Biochemist: The target is a VOC domain-containing protein from Actinomycetota: MNDAPVATLKMVTLDCGDPGASATFWSALLGWTVVHAEKDYAMLQGPSSALGFGRVENYQRPGWPNTQGSKQFHFDLAVDDLDAATEAAVHLGAIVPDEQPGETWRVLLDPAGHPFCLTNAANWG

The starting antibody Fv, with each chain numbered sequentially, is: VH: QVQLVQSGAEVKKPGASVKVSCKASGYISKFTPFNWVRQATGQGLEWMGWMLLDLGSTGYAQKFQGRVTMTRNTSISTAYMELSSLRSEDTAVYYCARYVAIKSGDGYTRSIVWGQGTTVTVSS VL: QSVLTQPPSVSAAPGQKVTISCSGSSSDLERLVFYWYQQLPGTAPKLLIYSFSYRASGIPDRFSGSKSGTSATLGITGLQTGDEADYYCGTLFVSSNIYVVFGGGTKLTVL

The predicted pose of the binder on its target:
């Protein structure tokens, strides 16, 4: 047990107004299975981790750009074709905001307004 | 405010090609593609594909692969859809559309802007 | 190939509620995201609902969307004569190719 970690990361949970809609979006985007779906909570199971979606009463979307400090985290996702993945994400319900800080990655917003980034898989070192 | 204005109606014979234009006015994001959708008289909507105006990247519906070509002229903010080897069943109204992000306060909501439609009639 | 099924028509009186269903035939439908469009006579379609339940900009809250298993439902309360239109559901298939599929449409008559 010499190098055993103190904890194991099992799940990231996103706040949202509609857990079922958020879970459906992320399930379609990542190919992860919806393993739980209720009014106030939904969960996806991935290969090594999970995503949870918790309903917040009077949910307010994070801002973009993050000038008010409302965003604390975001996902960075590797894709094979940035343009095709952007199109797929938009059809799934993502929004492409006008404010884009880079040229080799794209900021999108999920249906609950959470920013996430797409980059070409080749750009991961 | 974004508006999409399409070219006028066309009458074609079987075997010909048609090229429909879609001109955007107002701000357009280089990352949000144009989509093409058609509708035969009294029928439902049929998606044909997408094209990014700035980069020219495309994705076509399998049904139209090999017959459809989507191009653009970025200097005049215009997307084009060309359908070749026309058949009578290609008679339809052809629409361009694109998703737009609507900023409201610090957040965004979503809408779609559609062109007015272009009627293509294929008859002998 | 997957087909989205909608009732061909529905009707109700002004002020009433209607629902319009949309269901697919594929076993992969749990991953599908559903959209709703309104098409008034002689006009281009208009987005009502995206990603099952989110209203597009400018859509009043008497329009609602929901998911039930492998199907989607559009709800319209407080029916108005101006709601008389064709309504289409649509979904995205993401596999080796990306493509959009529409349902056959539902004609709403307000009596």
């Amino acid at each position: 047990m010499n190098d055993a970690p103190v904890a194991t990361l099992k799940m990231v949970t996103l706040d949202c107004g509609d857990p079922g809609a958020s879970a459906t979006f992320w399930s379609a985007l990542l190919g992860w299975t919806v393993v739980h779906a209720e009014k106030d909570y939904a969960m996806l199971q991935g290969p090594s981790s999970a995503l949870g979606f918790g309903r917040v009463e009077n949910y307010q979307r994070p801002g973009w750009p993050n000038t008010q400090g409302s965003k604390q985290f975001h996902f960075d996702l590797a894709v094979d074709d940035l343009d095709a993945a952007t199109e797929a994400a938009v059809h799934l319900g993502a929004i492409v905001p006008d404010e884009q800080p880079g040229e080799t990655w794209r900021v999108l917003l999920d249906p609950a307004g959470h920013p996430f980034c797409l980059t070409n898989a080749a750009n991961w070192g | 405010q974004v508006q999409l204005v399409q070219s006028g109606a066309e009458v074609k014979k079987p075997g010909a090609s048609v090229k429909v234009s879609c001109k955007a006015s107002g701000y357009i994001s280089k990352f949000t593609p144009f989509n093409w959708v058609r509708q035969a008289t009294g029928q439902g909507l049929e998606w044909m594909g997408w094209m990014l105006l700035d980069l020219g990247s495309t994705g076509y519906a399998q049904k139209f692969q090999g017959r459809v070509t989507m191009t653009r002229n970025t200097s005049i903010s215009t997307a084009y859809m060309e359908l070749s080897s026309l058949r009578s069943e290609d008679t339809a109204v052809y629409y361009c559309a694109r998703y737009v992000a609507i900023k409201s306060g610090d957040g965004y909501t979503r809408s779609i802007v559609w062109g007015q439609g272009t009627t293509v009639t294929v008859s002998s | 190939q997957s087909v989205l099924t909608q009732p061909p028509s529905v009707s109700a009186a002004p002020g009433q509620k209607v629902t319009i269903s949309c269901s697919g035939s594929s076993s992969d439908l749990e991953r599908l995201v559903f959209y709703w469009y309104q098409q008034l006579p002689g006009t281009a379609p208009k987005l009502l609902i995206y990603s099952f339940s989110y209203r597009a900009s400018g859509i009043p809250d008497r329009f609602s969307g929901s998911k039930s298993g492998t199907s989607a439902t559009l709800g319209i309360t407080g029916l108005q004569t101006g709601d008389e239109a064709d309504y289409y559901c649509g979904t995205l298939f993401v596999s080796s190719n990306i493509y959009v599929v529409f349902g056959g449409g539902t004609k709403l008559t307000v009596l």

Structural biologist: Every structure and binding outcome here is a prediction from a modelled interface, not a measurement.

Biochemist: Is a mutant with glycine in place of heavy Ala101 and phenylalanine in place of heavy Arg110 predicted to bind better or worse than the start?

Structural biologist: About the same, so neither mutation stays. Heavy Arg110 hydrogen-bonds to the backbone of target Val90 and Ala94. Phenylalanine cannot, but it lies against target Gly93, Ala94 and Ile95, which may compensate. Heavy position 101 only grazes the target either way.

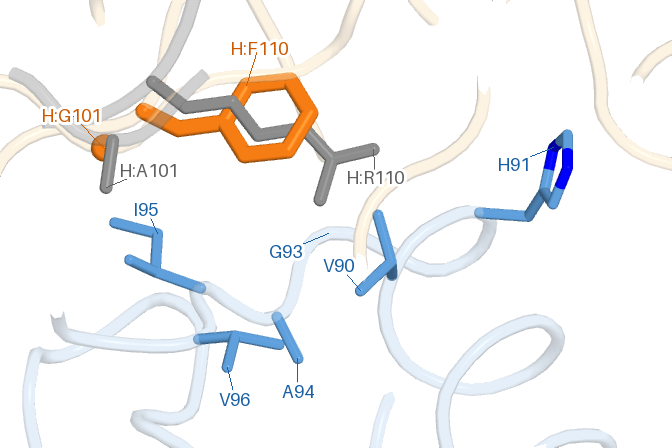
Glycine in place of heavy Ala101 and phenylalanine in place of heavy Arg110 near target Val90, Ala94 and Ile95, with old side chains gray, new ones orange and target residues blue. Dashes in these pictures mark polar contacts in a single prediction; the description keeps to bonds found in a majority of the models.

Biochemist: With isoleucine in place of heavy Thr109, is the modelled complex more or less stable?

Structural biologist: About equally stable, and threonine stays. Both residues merely brush target Ile95, and isoleucine also skims target Arg61, so the extra hydrophobic surface probably finds little to cover.

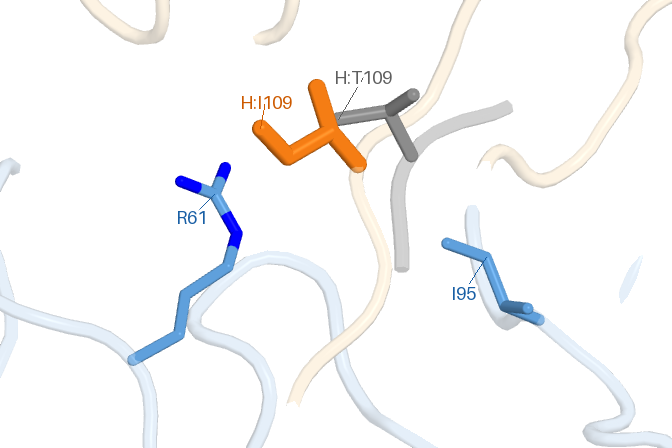
Isoleucine in place of heavy Thr109, near target Arg61 and Ile95.

Biochemist: Does predicted binding go down with tryptophan in place of heavy Tyr108 and phenylalanine in place of light Ser53?

Structural biologist: No, it stays level, and neither is kept. Tryptophan still covers target Ile95, Pro97 and Leu109, but trades hydrogen bonds with target Glu99 and the Asp98 backbone for bonding to the Trp64 backbone. Light position 53 exchanges its hydrogen bond to target Asp18 for packing against Ala21. Gains and losses may cancel.

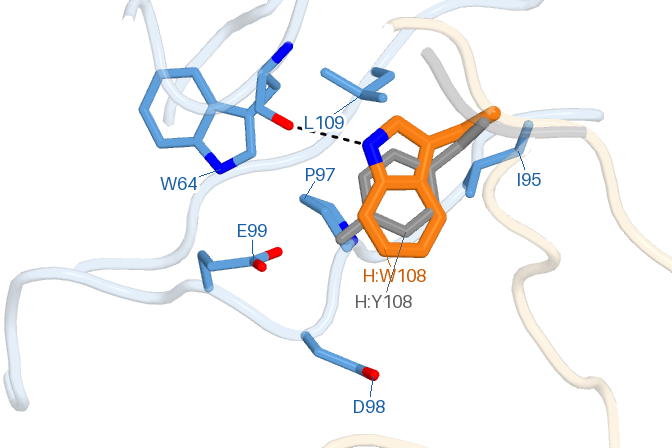
Tryptophan in place of heavy Tyr108, near target Trp64, Ile95, Pro97 and Glu99.

Biochemist: Could serine in place of heavy Phe31 weaken the interaction?

Structural biologist: Unlikely; it is predicted to stay similar, and phenylalanine remains. The ring, in the first heavy loop, rests on target Val96, Gln100 and Arg106, whereas serine retains only Arg106. That broader coverage apparently adds little here.

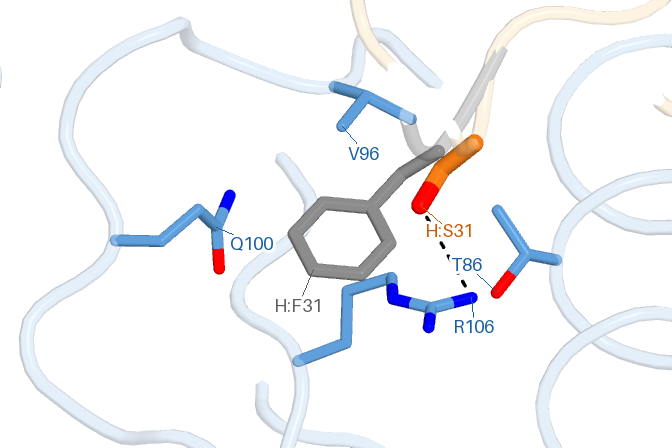
Serine in place of heavy Phe31, near target Val96, Gln100 and Arg106.

Biochemist: Would isoleucine in place of heavy Arg110 tighten or loosen the predicted grip?

Structural biologist: Loosen it, so arginine stays. This mutant cannot be placed reliably on the target, leaving its contacts unknown. Isoleucine cannot supply arginine's hydrogen bonds, but neither can the phenylalanine tolerated alongside heavy Gly101. Its shape, branched close to the backbone, may be the difficulty.

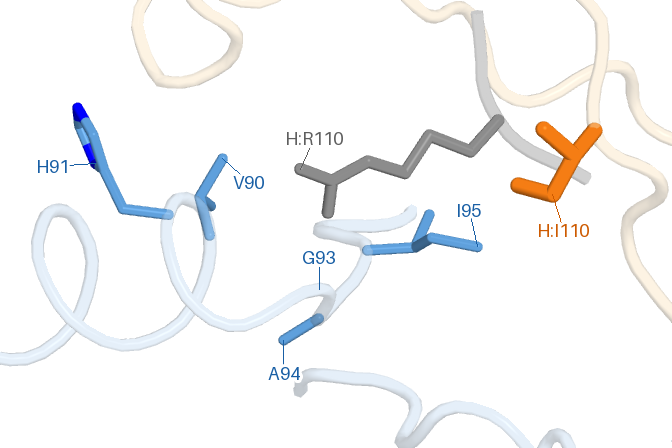
Isoleucine in place of heavy Arg110, with target Val90, Gly93, Ala94 and Ile95.

Biochemist: Is computed binding lower or higher with tyrosine in place of heavy Phe31?

Structural biologist: Essentially the same, so the start remains the running best. Tyrosine keeps the packing against target Val96 and Arg106 but not Gln100, and its hydroxyl gains no hydrogen bond to the target.

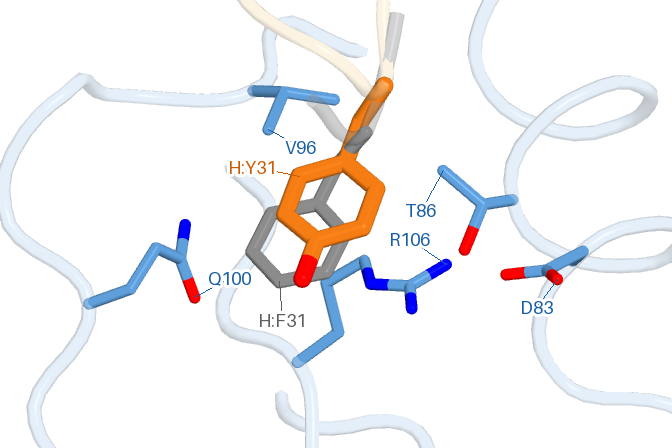
Tyrosine in place of heavy Phe31, near target Val96, Gln100 and Arg106.

Biochemist: Would a mutant with serine in place of heavy Pro33 bind better or worse than the running best?

Structural biologist: Far better in the prediction, and it becomes the running best. Proline simply leans on Glu87, in a target helix, while serine hydrogen-bonds to it, as heavy Asn35 now does too. Giving that carboxylate polar partners plausibly explains the gain, which comes despite losing the salt bridge from heavy Lys103 to target Glu99.

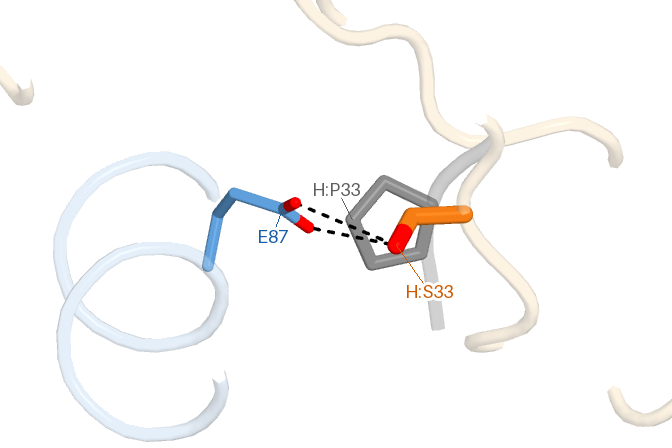
Serine in place of heavy Pro33, near target Glu87.

Biochemist: With methionine in place of light Tyr54, would the complex be more or less stable?

Structural biologist: About equally stable as modelled, so tyrosine stays. From the second light loop, the ring meets target Ala21 and Pro111. Methionine holds only Ala21, suggesting that the ring's contact with the proline is dispensable.

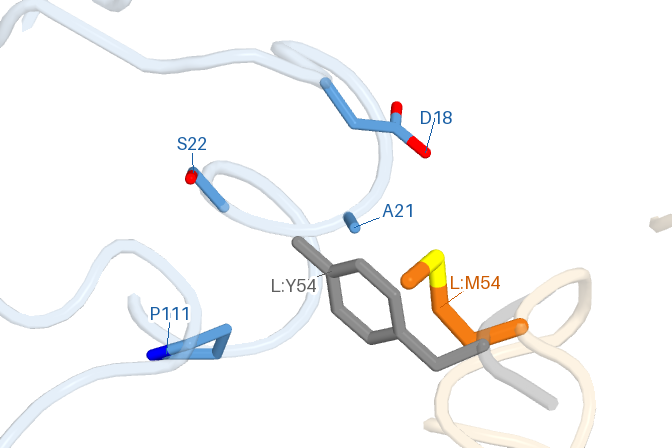
Methionine in place of light Tyr54, near target Ala21 and Pro111.

Biochemist: Does predicted binding go down with lysine in place of light Val94?

Structural biologist: Yes, it goes down, and valine is retained. Valine, in the third light loop, sits against target Ala88, while lysine finds no lasting contact. A long, charged side chain probably suits this nonpolar patch of helix poorly.

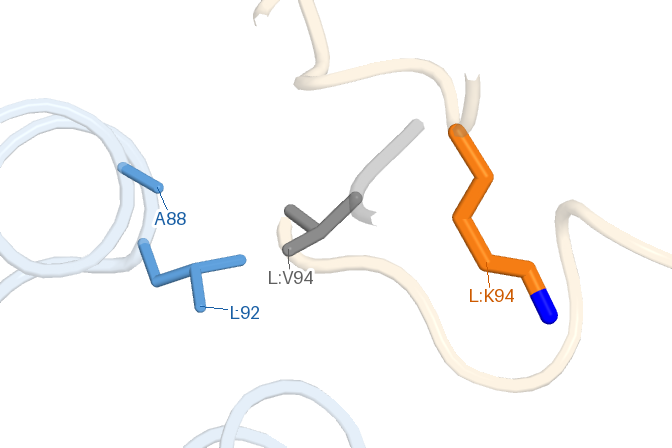
Lysine in place of light Val94, near target Ala88 and Leu92.

Biochemist: Could glutamine in place of heavy Arg110, with isoleucine in place of light Phe52, weaken the interaction?

Structural biologist: Unlikely; the pair is predicted to strengthen it, and both carry forward. In the running best, arginine hydrogen-bonds to the backbone of target Val90; the shorter, neutral glutamine reaches that of His91 as well. Light Phe52 presses on target Thr24, which isoleucine scarcely reaches. This mutant alone cannot apportion the credit.

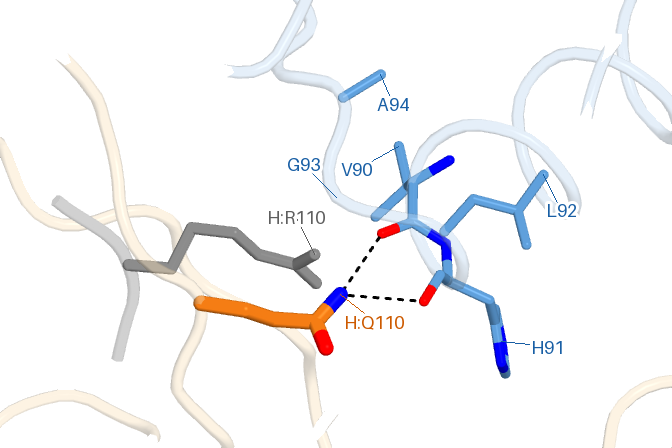
Glutamine in place of heavy Arg110, near target Val90, His91 and Ala94.

Biochemist: Would valine in place of light Leu92 tighten or loosen the modelled grip?

Structural biologist: Tighten it, giving a new running best. Both side chains nestle against target His91 and Leu92, but the binder shifts. Heavy Thr32 now meets target Val96, and heavy Lys103 leaves the like-charged target Arg61, forming a salt bridge with Glu99 and a hydrogen bond to the Trp64 backbone. The smaller residue may let the whole interface settle more favorably.

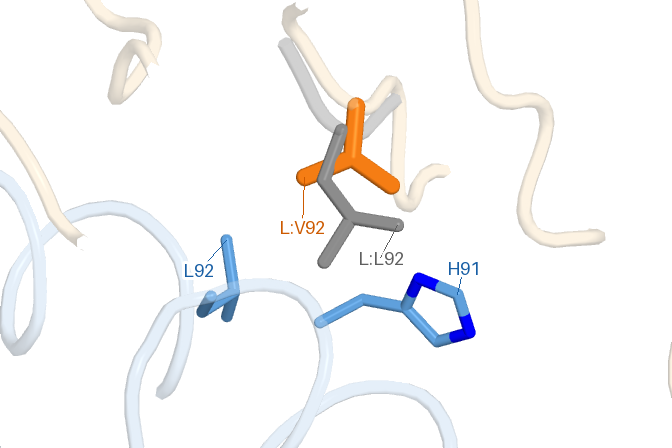
Valine in place of light Leu92, near target His91 and Leu92, with the old binder laid onto the new pose.

Biochemist: Is predicted binding lower or higher with tryptophan in place of heavy Phe31 and isoleucine in place of heavy Gln110?

Structural biologist: Lower, so both are dropped. Tryptophan keeps phenylalanine's partners. Isoleucine makes only glancing contact, losing glutamine's hydrogen bonds to the backbone of target Val90 and Ala94 and its packing against Gly93 and Ile95. Heavy Tyr99 also loses its hydrogen bond to target His91. Isoleucine is the likelier cause given its earlier result, though the mutations are not separated here.

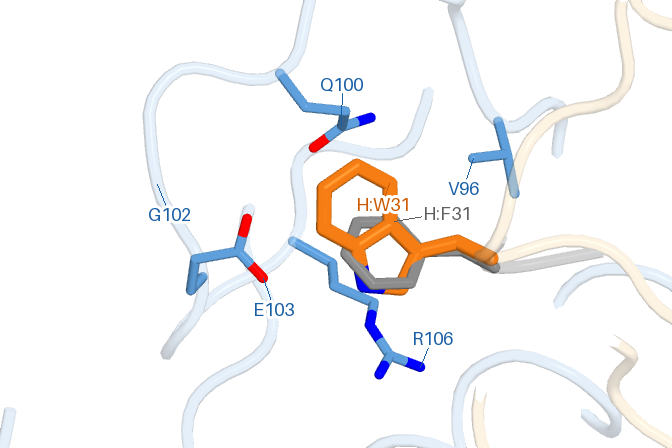
Tryptophan in place of heavy Phe31, near target Val96, Gln100 and Arg106.

Biochemist: Would a mutant with serine in place of light Leu32 bind better or worse than the running best?

Structural biologist: Neither; the prediction is about the same, and leucine stays. Both residues, in the first light loop, just skim target Thr24, so polarity probably matters little there.

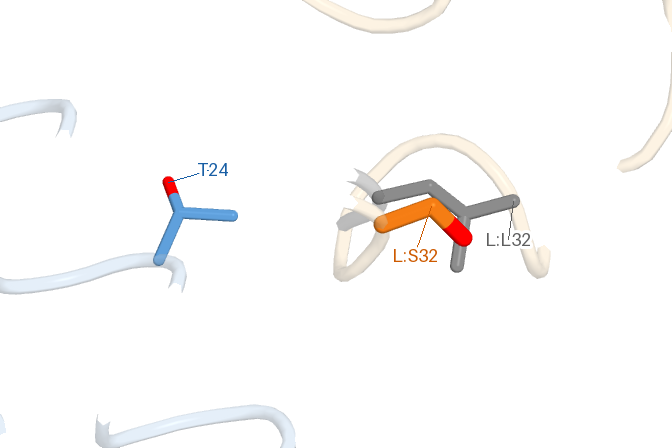
Serine in place of light Leu32, near target Thr24.

Biochemist: With aspartate in place of heavy Tyr27, is the computed complex more or less stable?

Structural biologist: About equally stable, so tyrosine remains. Its ring lies against target Asp98, while aspartate has no persistent partner. The lost contact seems minor, and the acidic groups may stay far enough apart to avoid repulsion.

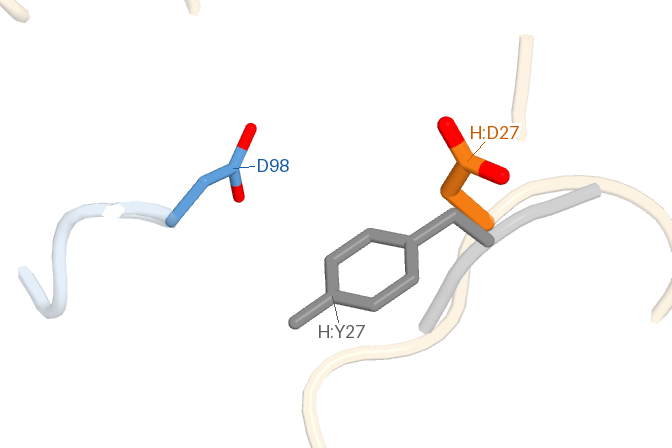
Aspartate in place of heavy Tyr27, near target Asp98.

Biochemist: Does predicted binding go down with phenylalanine in place of light Ile52?

Structural biologist: Yes, it falls, so isoleucine stays. Both residues contact target Ala21 and Thr24, so the contacts do not explain the difference. This reversal does isolate light position 52, suggesting that isoleucine contributes to the earlier paired gain.

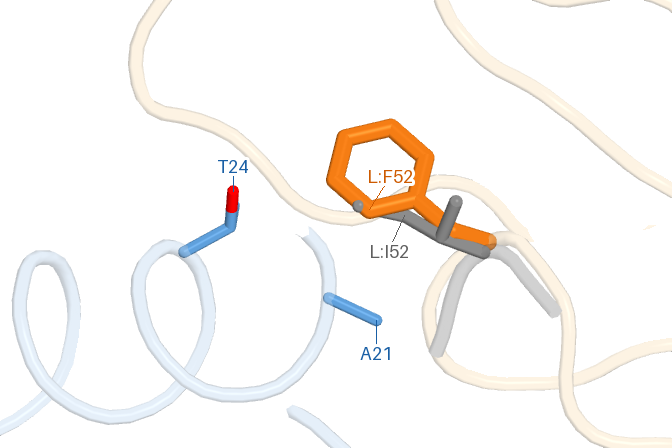
Phenylalanine in place of light Ile52, near target Ala21 and Thr24.

Biochemist: Which design ranks best overall?

Structural biologist: The one carrying heavy Ser33 and Gln110 with light Ile52 and Val92. It is predicted to bind far better than the start, with a confidently modelled interface: VH: QVQLVQSGAEVKKPGASVKVSCKASGYISKFTSFNWVRQATGQGLEWMGWMLLDLGSTGYAQKFQGRVTMTRNTSISTAYMELSSLRSEDTAVYYCARYVAIKSGDGYTQSIVWGQGTTVTVSS VL: QSVLTQPPSVSAAPGQKVTISCSGSSSDLERLVFYWYQQLPGTAPKLLIYSISYRASGIPDRFSGSKSGTSATLGITGLQTGDEADYYCGTVFVSSNIYVVFGGGTKLTVL

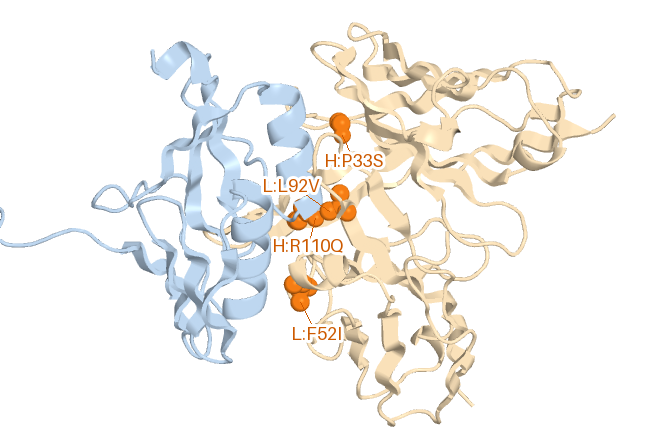
The whole final complex, with the target pale blue, the binder pale orange and side chains that differ from the start as orange spheres.

Biochemist: What does this target want from a binder?

Structural biologist: The predictions favor hydrogen-bonding partners along the target helix bearing Glu87 and His91, most clearly a small polar residue at heavy position 33. Heavy Asn35, heavy Tyr99 and light Tyr35 also bond there, though no mutant tests them. Heavy Gln110 engages the target backbone where that helix ends, but its advantage over arginine is never isolated. An aromatic residue at heavy position 108 covers target Ile95 and Pro97.

On the light chain, the predictions favor modest aliphatic side chains: valine at 92 and 94 against the same helix, and isoleucine at 52 against target Ala21 and Thr24. They disfavor proline at heavy 33, isoleucine at heavy 110, lysine at light 94, and the bulkier leucine at light 92 and phenylalanine at light 52. The single mutations at heavy 27, 31 and 109 and light 32 and 54 make little predicted difference.